# Side-chain requirements for a nanobody against Streptomyces PqqD

A tyrosine on an exposed β-strand marked one end of the site examined on coenzyme PQQ synthesis protein D (PqqD) from Streptomyces. From there the site ran across a nonpolar patch to a helix bearing an aspartate and adjacent arginines. The binder was a nanobody of 125 residues. All structures and outcomes described here were computed, and none was measured.

Target sequence: MAFRLHRHVTAVTTDTGMVILDERTGGYFELNGTGSATLTALLNGASQEEAVHRLTAGTDATPAQAAADVNAFLADLARRGLGSLA

Starting nanobody sequence: QVQLVESGGGLVQAGGSLRLACIASGRTSSIKVTAWFRQAPGKEREFVAAIMATGMFMYYGESVKGRFTISRDNAKNTVYLQMNRLKPEDTAVYFCAAVSEDIDDLDDETEYSFWGQGTQVTVSS

A model of the two together, with the target as the first chain:
């Protein structure tokens, strides 16, 4: 199961994270460093479990909290029409 | 049952910076979105920025993108607004707002349930 950005969405990595532009609506979104790393891993084919593991290793989050954060993060992207699970 | 208190407002010269804080208390674990709005004298309230509860995903108003940064300190239940390269047009009362539901229109003030009392930011030329 892979996450994909929609075709009208442009994402650009920055020094502090990532900028996401929805070219259909003009919406301007940012991800922090954690969000950028999580999304990049998923776009490169990481499973959600792999993304959770990376988040847990890179922060003080427990595995349960990291899983909740990844799920909420993906739900946020989907709700804004930026991407979906493929 | 969420209470929001803003701080960090003040007087600053054009080109300067300020950092606002919004400290949440009460049932803070239920918050899904926190946002900043501002209102200049004689104008309608304007959306500034929003951040999701995870702290990983942020959305910005057109007039502030590239200059303002919203962030969240998960440990302190605090959301910050870092305002750089301030302009006289940024002069306003800044309000923190929050909601405990998923919402579609992050920039629509009617979607937010909890509001702080506001903090004044004045940018002199």
């Amino acid at each position: 199961m892979a996450f994909r950005l929609h075709r009208h969405v442009t994402a650009v990595t920055t020094d502090t994270g990532m900028v996401i532009l929805d070219e259909r609506t003009g919406g301007y979104f940012e991800l922090n460093g954690t969000g950028s790393a999580t999304l990049t891993a998923l776009l490169n084919g990481a499973s959600q479990e792999e993304a959770v593991h990376r988040l847990t290793a890179g922060t003080d989050a427990t595995p349960a909290q990291a899983a909740a954060d990844v799920n909420a993060f993906l739900a946020d992207l989907a709700r804004r029409g930026l991407g979906s699970l493929a | 049952q969420v209470q929001l208190v803003e701080s960090g407002g003040g007087l600053v010269q054009a080109g300067g910076s300020l950092r606002l804080a919004c400290i949440a208390s009460g049932r803070t674990s239920s918050i899904k979105v926190t946002a900043w709005f501002r209102q200049a004298p004689g104008k309608e309230r304007e959306f500034v920025a929003a951040i999701m509860a995870t702290g990983m995903f942020m959305y910005y108003g057109e007039s502030v993108k590239g200059r303002f940064t919203i962030s969240r300190d998960n440990a302190k239940n605090t959301v910050y607004l870092q305002m750089n390269r301030l302009k006289p047009e940024d002069t306003a009362v800044y309000f923190c707002a929050a909601v405990s539901e998923d919402i579609d229109d992050l920039d629509d003030e009617t979607e937010y349930s909890f509001w702080g009392q506001g903090t004044q930011v004045t940018v002199s030329s």

Residues were numbered sequentially along each chain, without an antibody numbering scheme. In the starting model, binder M56 and M58 of CDR2 and Y60 of the framework formed backbone hydrogen bonds with target N32, E30 and Y28, respectively. Binder F57 lay in the nonpolar patch, while CDR3 met target R79 and R80. Each variant was made from, and compared with, the best design so far, termed the incumbent.

## 1. Y59S and I103L

The Y59S/I103L variant was predicted to associate with the target more readily than the starting design, and became the incumbent. In CDR2, Y59 had rested on target G27, Y28 and F29, whereas serine only grazed the latter two. In CDR3, L103 kept the backbone hydrogen bond to target R80 but not that to R79. Binder D102 gained a salt bridge with R80, which may have offset these losses and the loss of binder Y60's hold on target Y28.

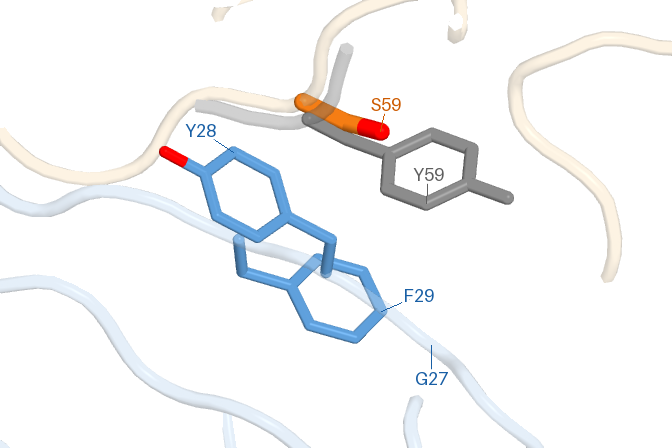
Y59S beside target G27, Y28 and F29, with the old side chain in gray, the new in orange and target residues in blue. Here and below, any dashes link polar atoms that lie close in one sampled model; a bond that most other predictions lack is treated as absent in the text.

## 2. S59Y

S59Y was expected to lower affinity, and the incumbent stood. The restored tyrosine packed against target Y28 and F29, and binder Y60 regained contact with Y28, although binder M56 lost target D69. Serine was thus preferred in this background, for reasons the mostly richer contacts did not reveal.

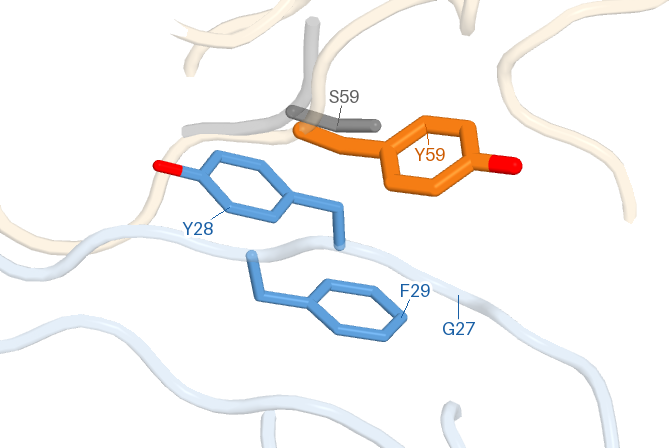
S59Y near target G27, Y28 and F29.

## 3. G55I and F57S

G55I with F57S rendered the binder far less potent in prediction, and no reliable complex was obtained. Binder G55 had hydrogen-bonded through its backbone to target N32, and F57 had covered target F29, L31, L77 and L82. Serine probably left that patch unfilled, while a branched isoleucine may have strained the CDR2 turn.

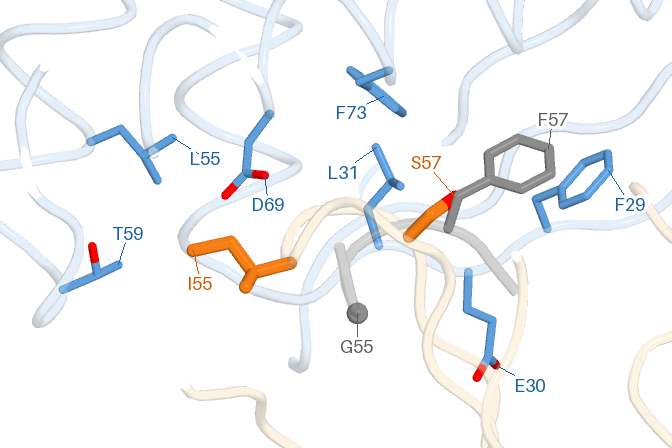
G55I and F57S with target F29, E30, L31, L55, T59, D69 and F73.

## 4. T54R and D102F

T54R and D102F together disfavored binding in the model. Binder R54 added a salt bridge to the contact that threonine had made with target D69. F102 lay against target D76 and R79, removing a like-charge pairing with D76 but forfeiting the salt bridge to R80. That forfeit may have outweighed the new ion pair, although binder M56 also lost its packing on target N32.

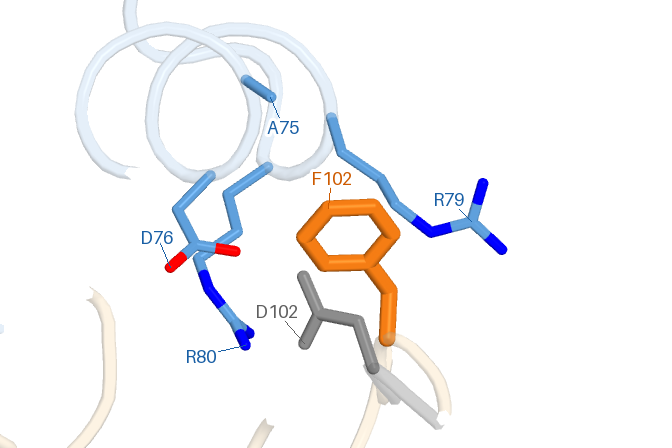
D102F beside target A75, D76, R79 and R80.

## 5. M56Q and F57R

The M56Q/F57R variant was predicted to associate far less readily than the incumbent and could not be placed with confidence. Binder M56 had lain against target T34, G35 and F73, with F57 in the adjoining patch. Polar replacements presumably suited this largely nonpolar surface poorly, and arginine would also have brought positive charge near target R80.

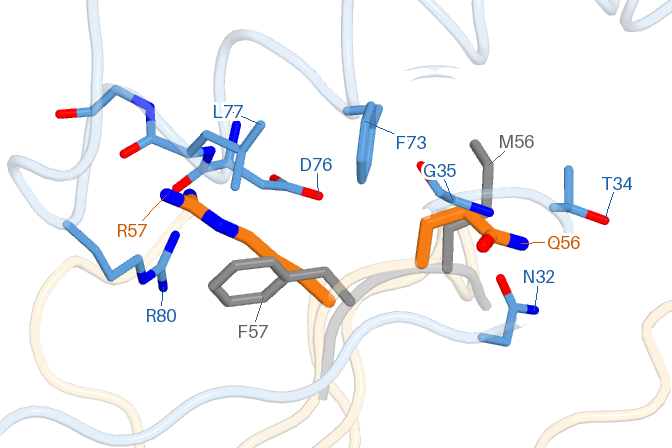
M56Q and F57R, superimposed on the incumbent's pose, with target N32, T34, G35, F73, D76, L77 and R80.

## 6. M58H and D102Y

M58H with D102Y was expected to lower affinity sharply, leaving no dependable binding mode. Binder M58 had paired with the backbone of target E30 and stretched over L31 and N32, a fit that a rigid imidazole might not reproduce. Tyrosine removed the charge that binder D102 had offered target R80. Either change could have been responsible.

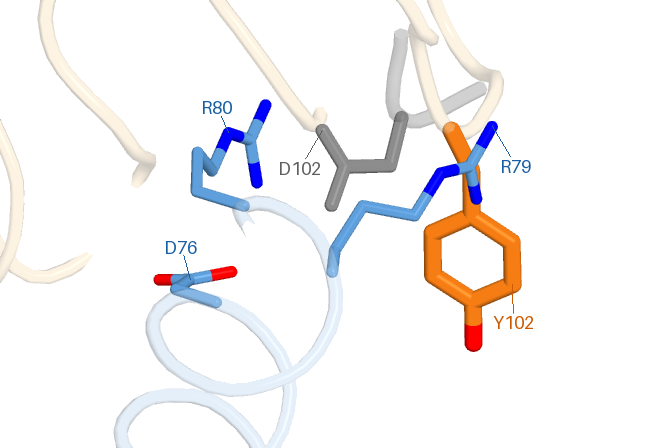
D102Y, superimposed on the incumbent's pose, near target D76, R79 and R80.

## 7. M56W and D105E

M56W and D105E rendered the binder neither more nor less potent in the model, and the incumbent was retained. W56 preserved methionine's contacts and reached further, to target T38, L55 and V70. Binder position 105 made no lasting contact as either acid, while the salt bridge of binder D102 moved from target R80 to R79. There was evidently room for a large ring at 56, without a net benefit from the pair.

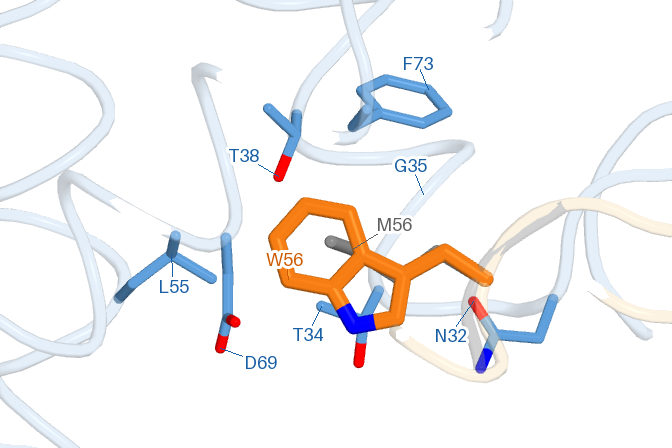
M56W among target N32, T34, G35, T38, L55, D69 and F73.

## 8. F57L

F57L, within CDR2, favored predicted binding and gave a new incumbent. Leucine retained the packing against target F29, L31, D76, L77 and R80, giving up only L82. Because this change was made alone, the gain could be assigned to it. A smaller aliphatic side chain plausibly sat more comfortably between strand and helix than the ring had.

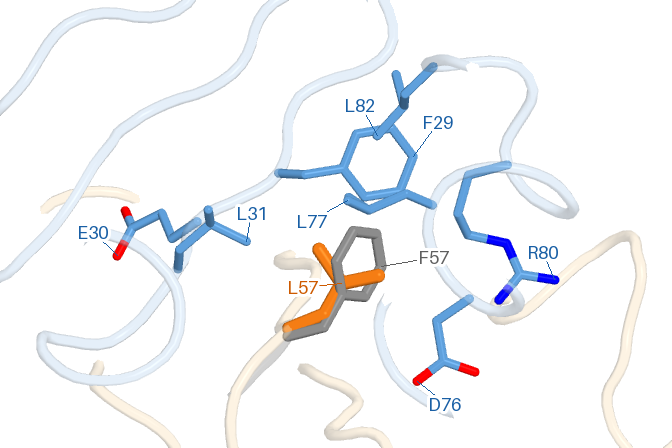
F57L among target F29, E30, L31, D76, L77, R80 and L82.

## 9. M56L and L103Y

The M56L/L103Y variant was predicted to associate far less readily than the incumbent. L56 kept its backbone bond to target N32 but no longer packed on N32 or D69. Y103 gained a hydrogen bond to target D76 and lay against R79 and R80, while binder L57 lost R80 and binder D102 lost its backbone bond to R79. Shorter reach at 56 or crowding at 103 might have accounted for the decline.

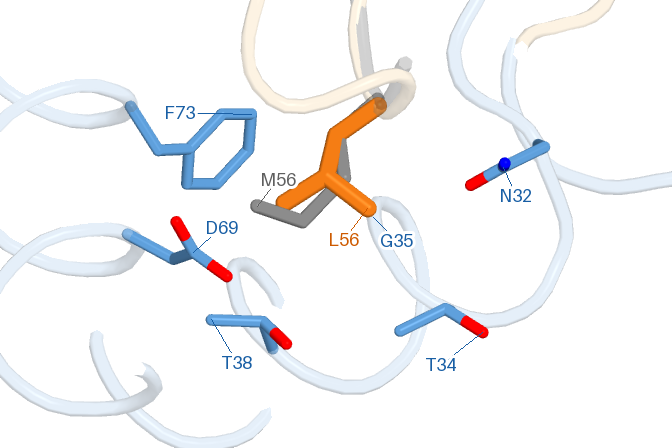
M56L beside target N32, T34, G35, T38, D69 and F73.

## 10. M52L and M56G

M52L with M56G was expected to lower affinity greatly, and no credible complex emerged. Binder M52 had packed on target D76. Glycine at 56 removed the whole side chain that had covered target T34, G35 and F73, and probably loosened the loop. This seemed the likelier cause, though it was not tested separately.

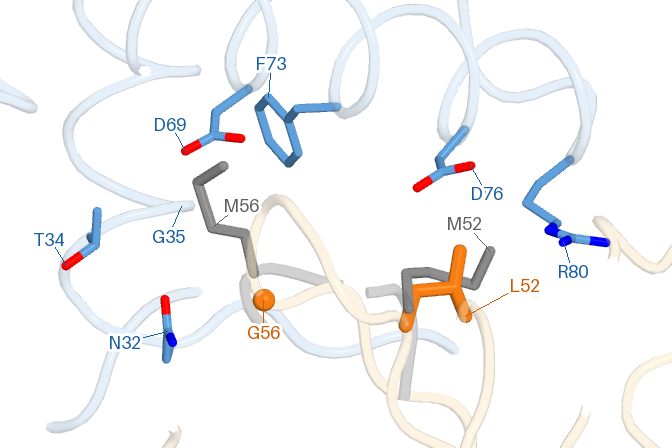
M52L and M56G with target N32, T34, G35, D69, F73, D76 and R80.

## 11. S59Y and D102E

S59Y and D102E rendered the binder more potent in prediction, and both were carried into the new incumbent. Y59 touched target G27 as well as F29, and binder Y60 recovered hydrogen bonds to target Y28 and E30. E102 formed a salt bridge with target R79 in place of R80, while remaining near D76. Since S59Y alone had been unfavorable, the longer acid may have supplied the gain, but the intervening F57L could also have altered the preference at 59.

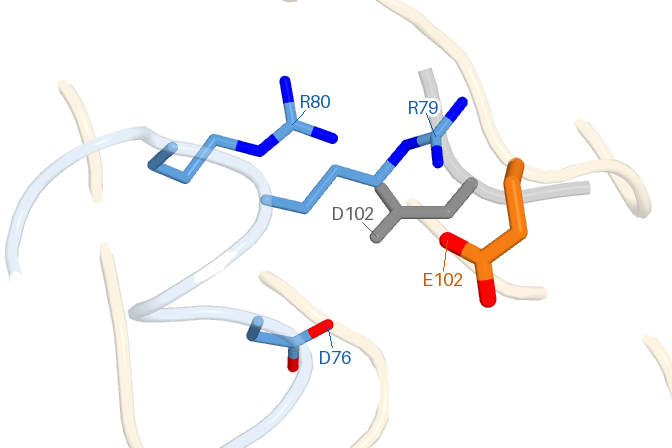
D102E near target D76, R79 and R80.

## 12. Y59W and L103F

Y59W and L103F together strongly disfavored modelled binding. W59 hydrogen-bonded to the backbone of target Y28 and stayed on F29, but left G27. F103 kept the backbone bond to target R80 and lost that to R79. Either larger side chain may have disturbed the backbone fit around it.

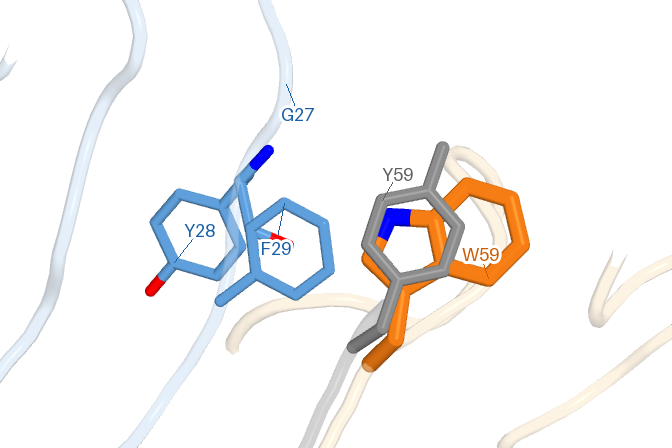
Y59W beside target G27, Y28 and F29.

## 13. D104Q

The D104Q variant was predicted to associate about as readily as the incumbent and was not adopted. Glutamine gave up the salt bridge with target R79 but preserved the backbone bond to R80. The charge at this CDR3 position therefore appeared dispensable, perhaps because binder E102 also paired with R79.

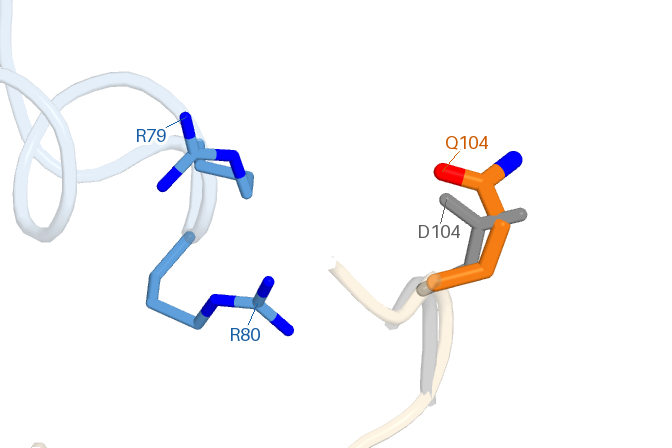
D104Q near target R79 and R80.

## 14. G55P and L103F

G55P with L103F was expected to lower affinity substantially. P55 maintained the backbone bond to target N32, while F103 again lost its bond to target R79. The repetition cast suspicion on the ring at 103, although proline could also have constrained the CDR2 turn unfavorably.

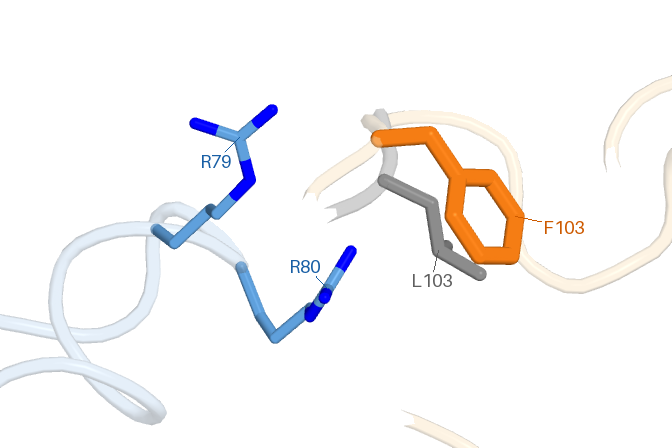
L103F beside target R79 and R80.

## 15. Y59F and L106I

Y59F and L106I rendered the binder much less potent in the model. F59 shifted from target G27 toward Y28, and binder Y60 lost both its backbone bond and its packing with Y28. In CDR3, I106 scarcely reached target R80, against which leucine had packed. These conservative changes thus appeared to loosen both ends of the interface.

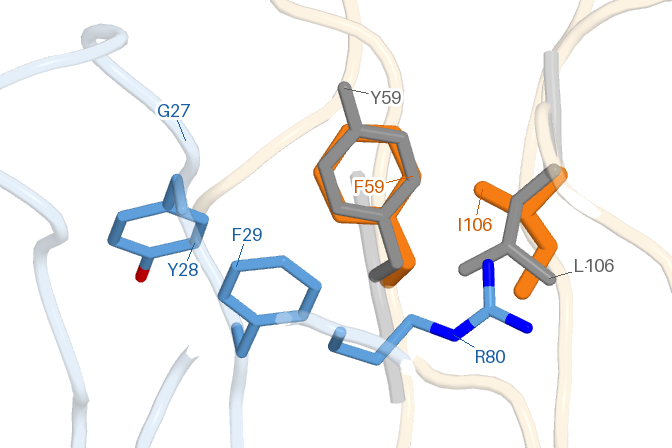
Y59F and L106I with target G27, Y28, F29 and R80.

## 16. G55Y and Y59W

G55Y and Y59W, both within CDR2, strongly disfavored predicted binding. Y55 kept the backbone bond to target N32, and W59 packed on target G27 and F29 as tyrosine had. However, binder M56 lost its packing on N32 and binder Y60 its backbone bond to target Y28, suggesting that the added bulk displaced the paired strand.

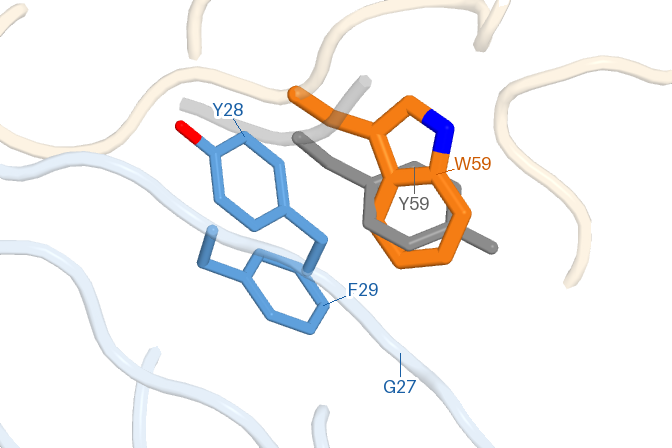
Y59W near target G27, Y28 and F29.

## The preferred design and the requirements of the site

The best design was variant 11, which differed from the start by F57L, D102E and I103L, position 59 having returned to tyrosine. It was predicted to bind far better than the start, with a confidently modelled interface.

Final nanobody sequence: QVQLVESGGGLVQAGGSLRLACIASGRTSSIKVTAWFRQAPGKEREFVAAIMATGMLMYYGESVKGRFTISRDNAKNTVYLQMNRLKPEDTAVYFCAAVSEELDDLDDETEYSFWGQGTQVTVSS

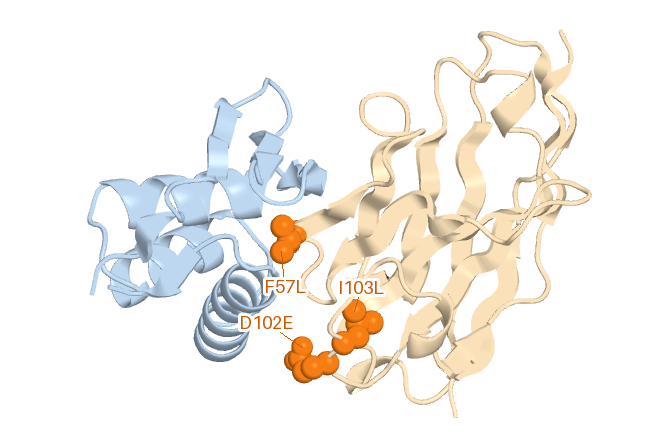
The final complex, with the target in pale blue, the binder in pale orange and side chains differing from the start as orange spheres.

The predictions favored a binder that paired with target Y28, E30 and N32 through the backbone of positions 60, 58 and 56, with glycine retained at 55. They favored a long nonpolar side chain at 56 over target T34, G35 and F73, where methionine served and tryptophan was tolerated, and leucine at 57 against target F29, L31 and L77. Methionine remained at 52 and 58, and the choice between serine and tyrosine at 59 depended on background. Facing target R79 and R80, the preferred CDR3 carried an acid at 102 and leucines at 103 and 106, whereas 104 needed no charge.

The predictions argued against polar or very small residues at 56 and 57, replacement of G55, aromatic rings at 102 or 103, and tryptophan or phenylalanine at 59. These cautions all came from paired changes and so remained provisional for any single position.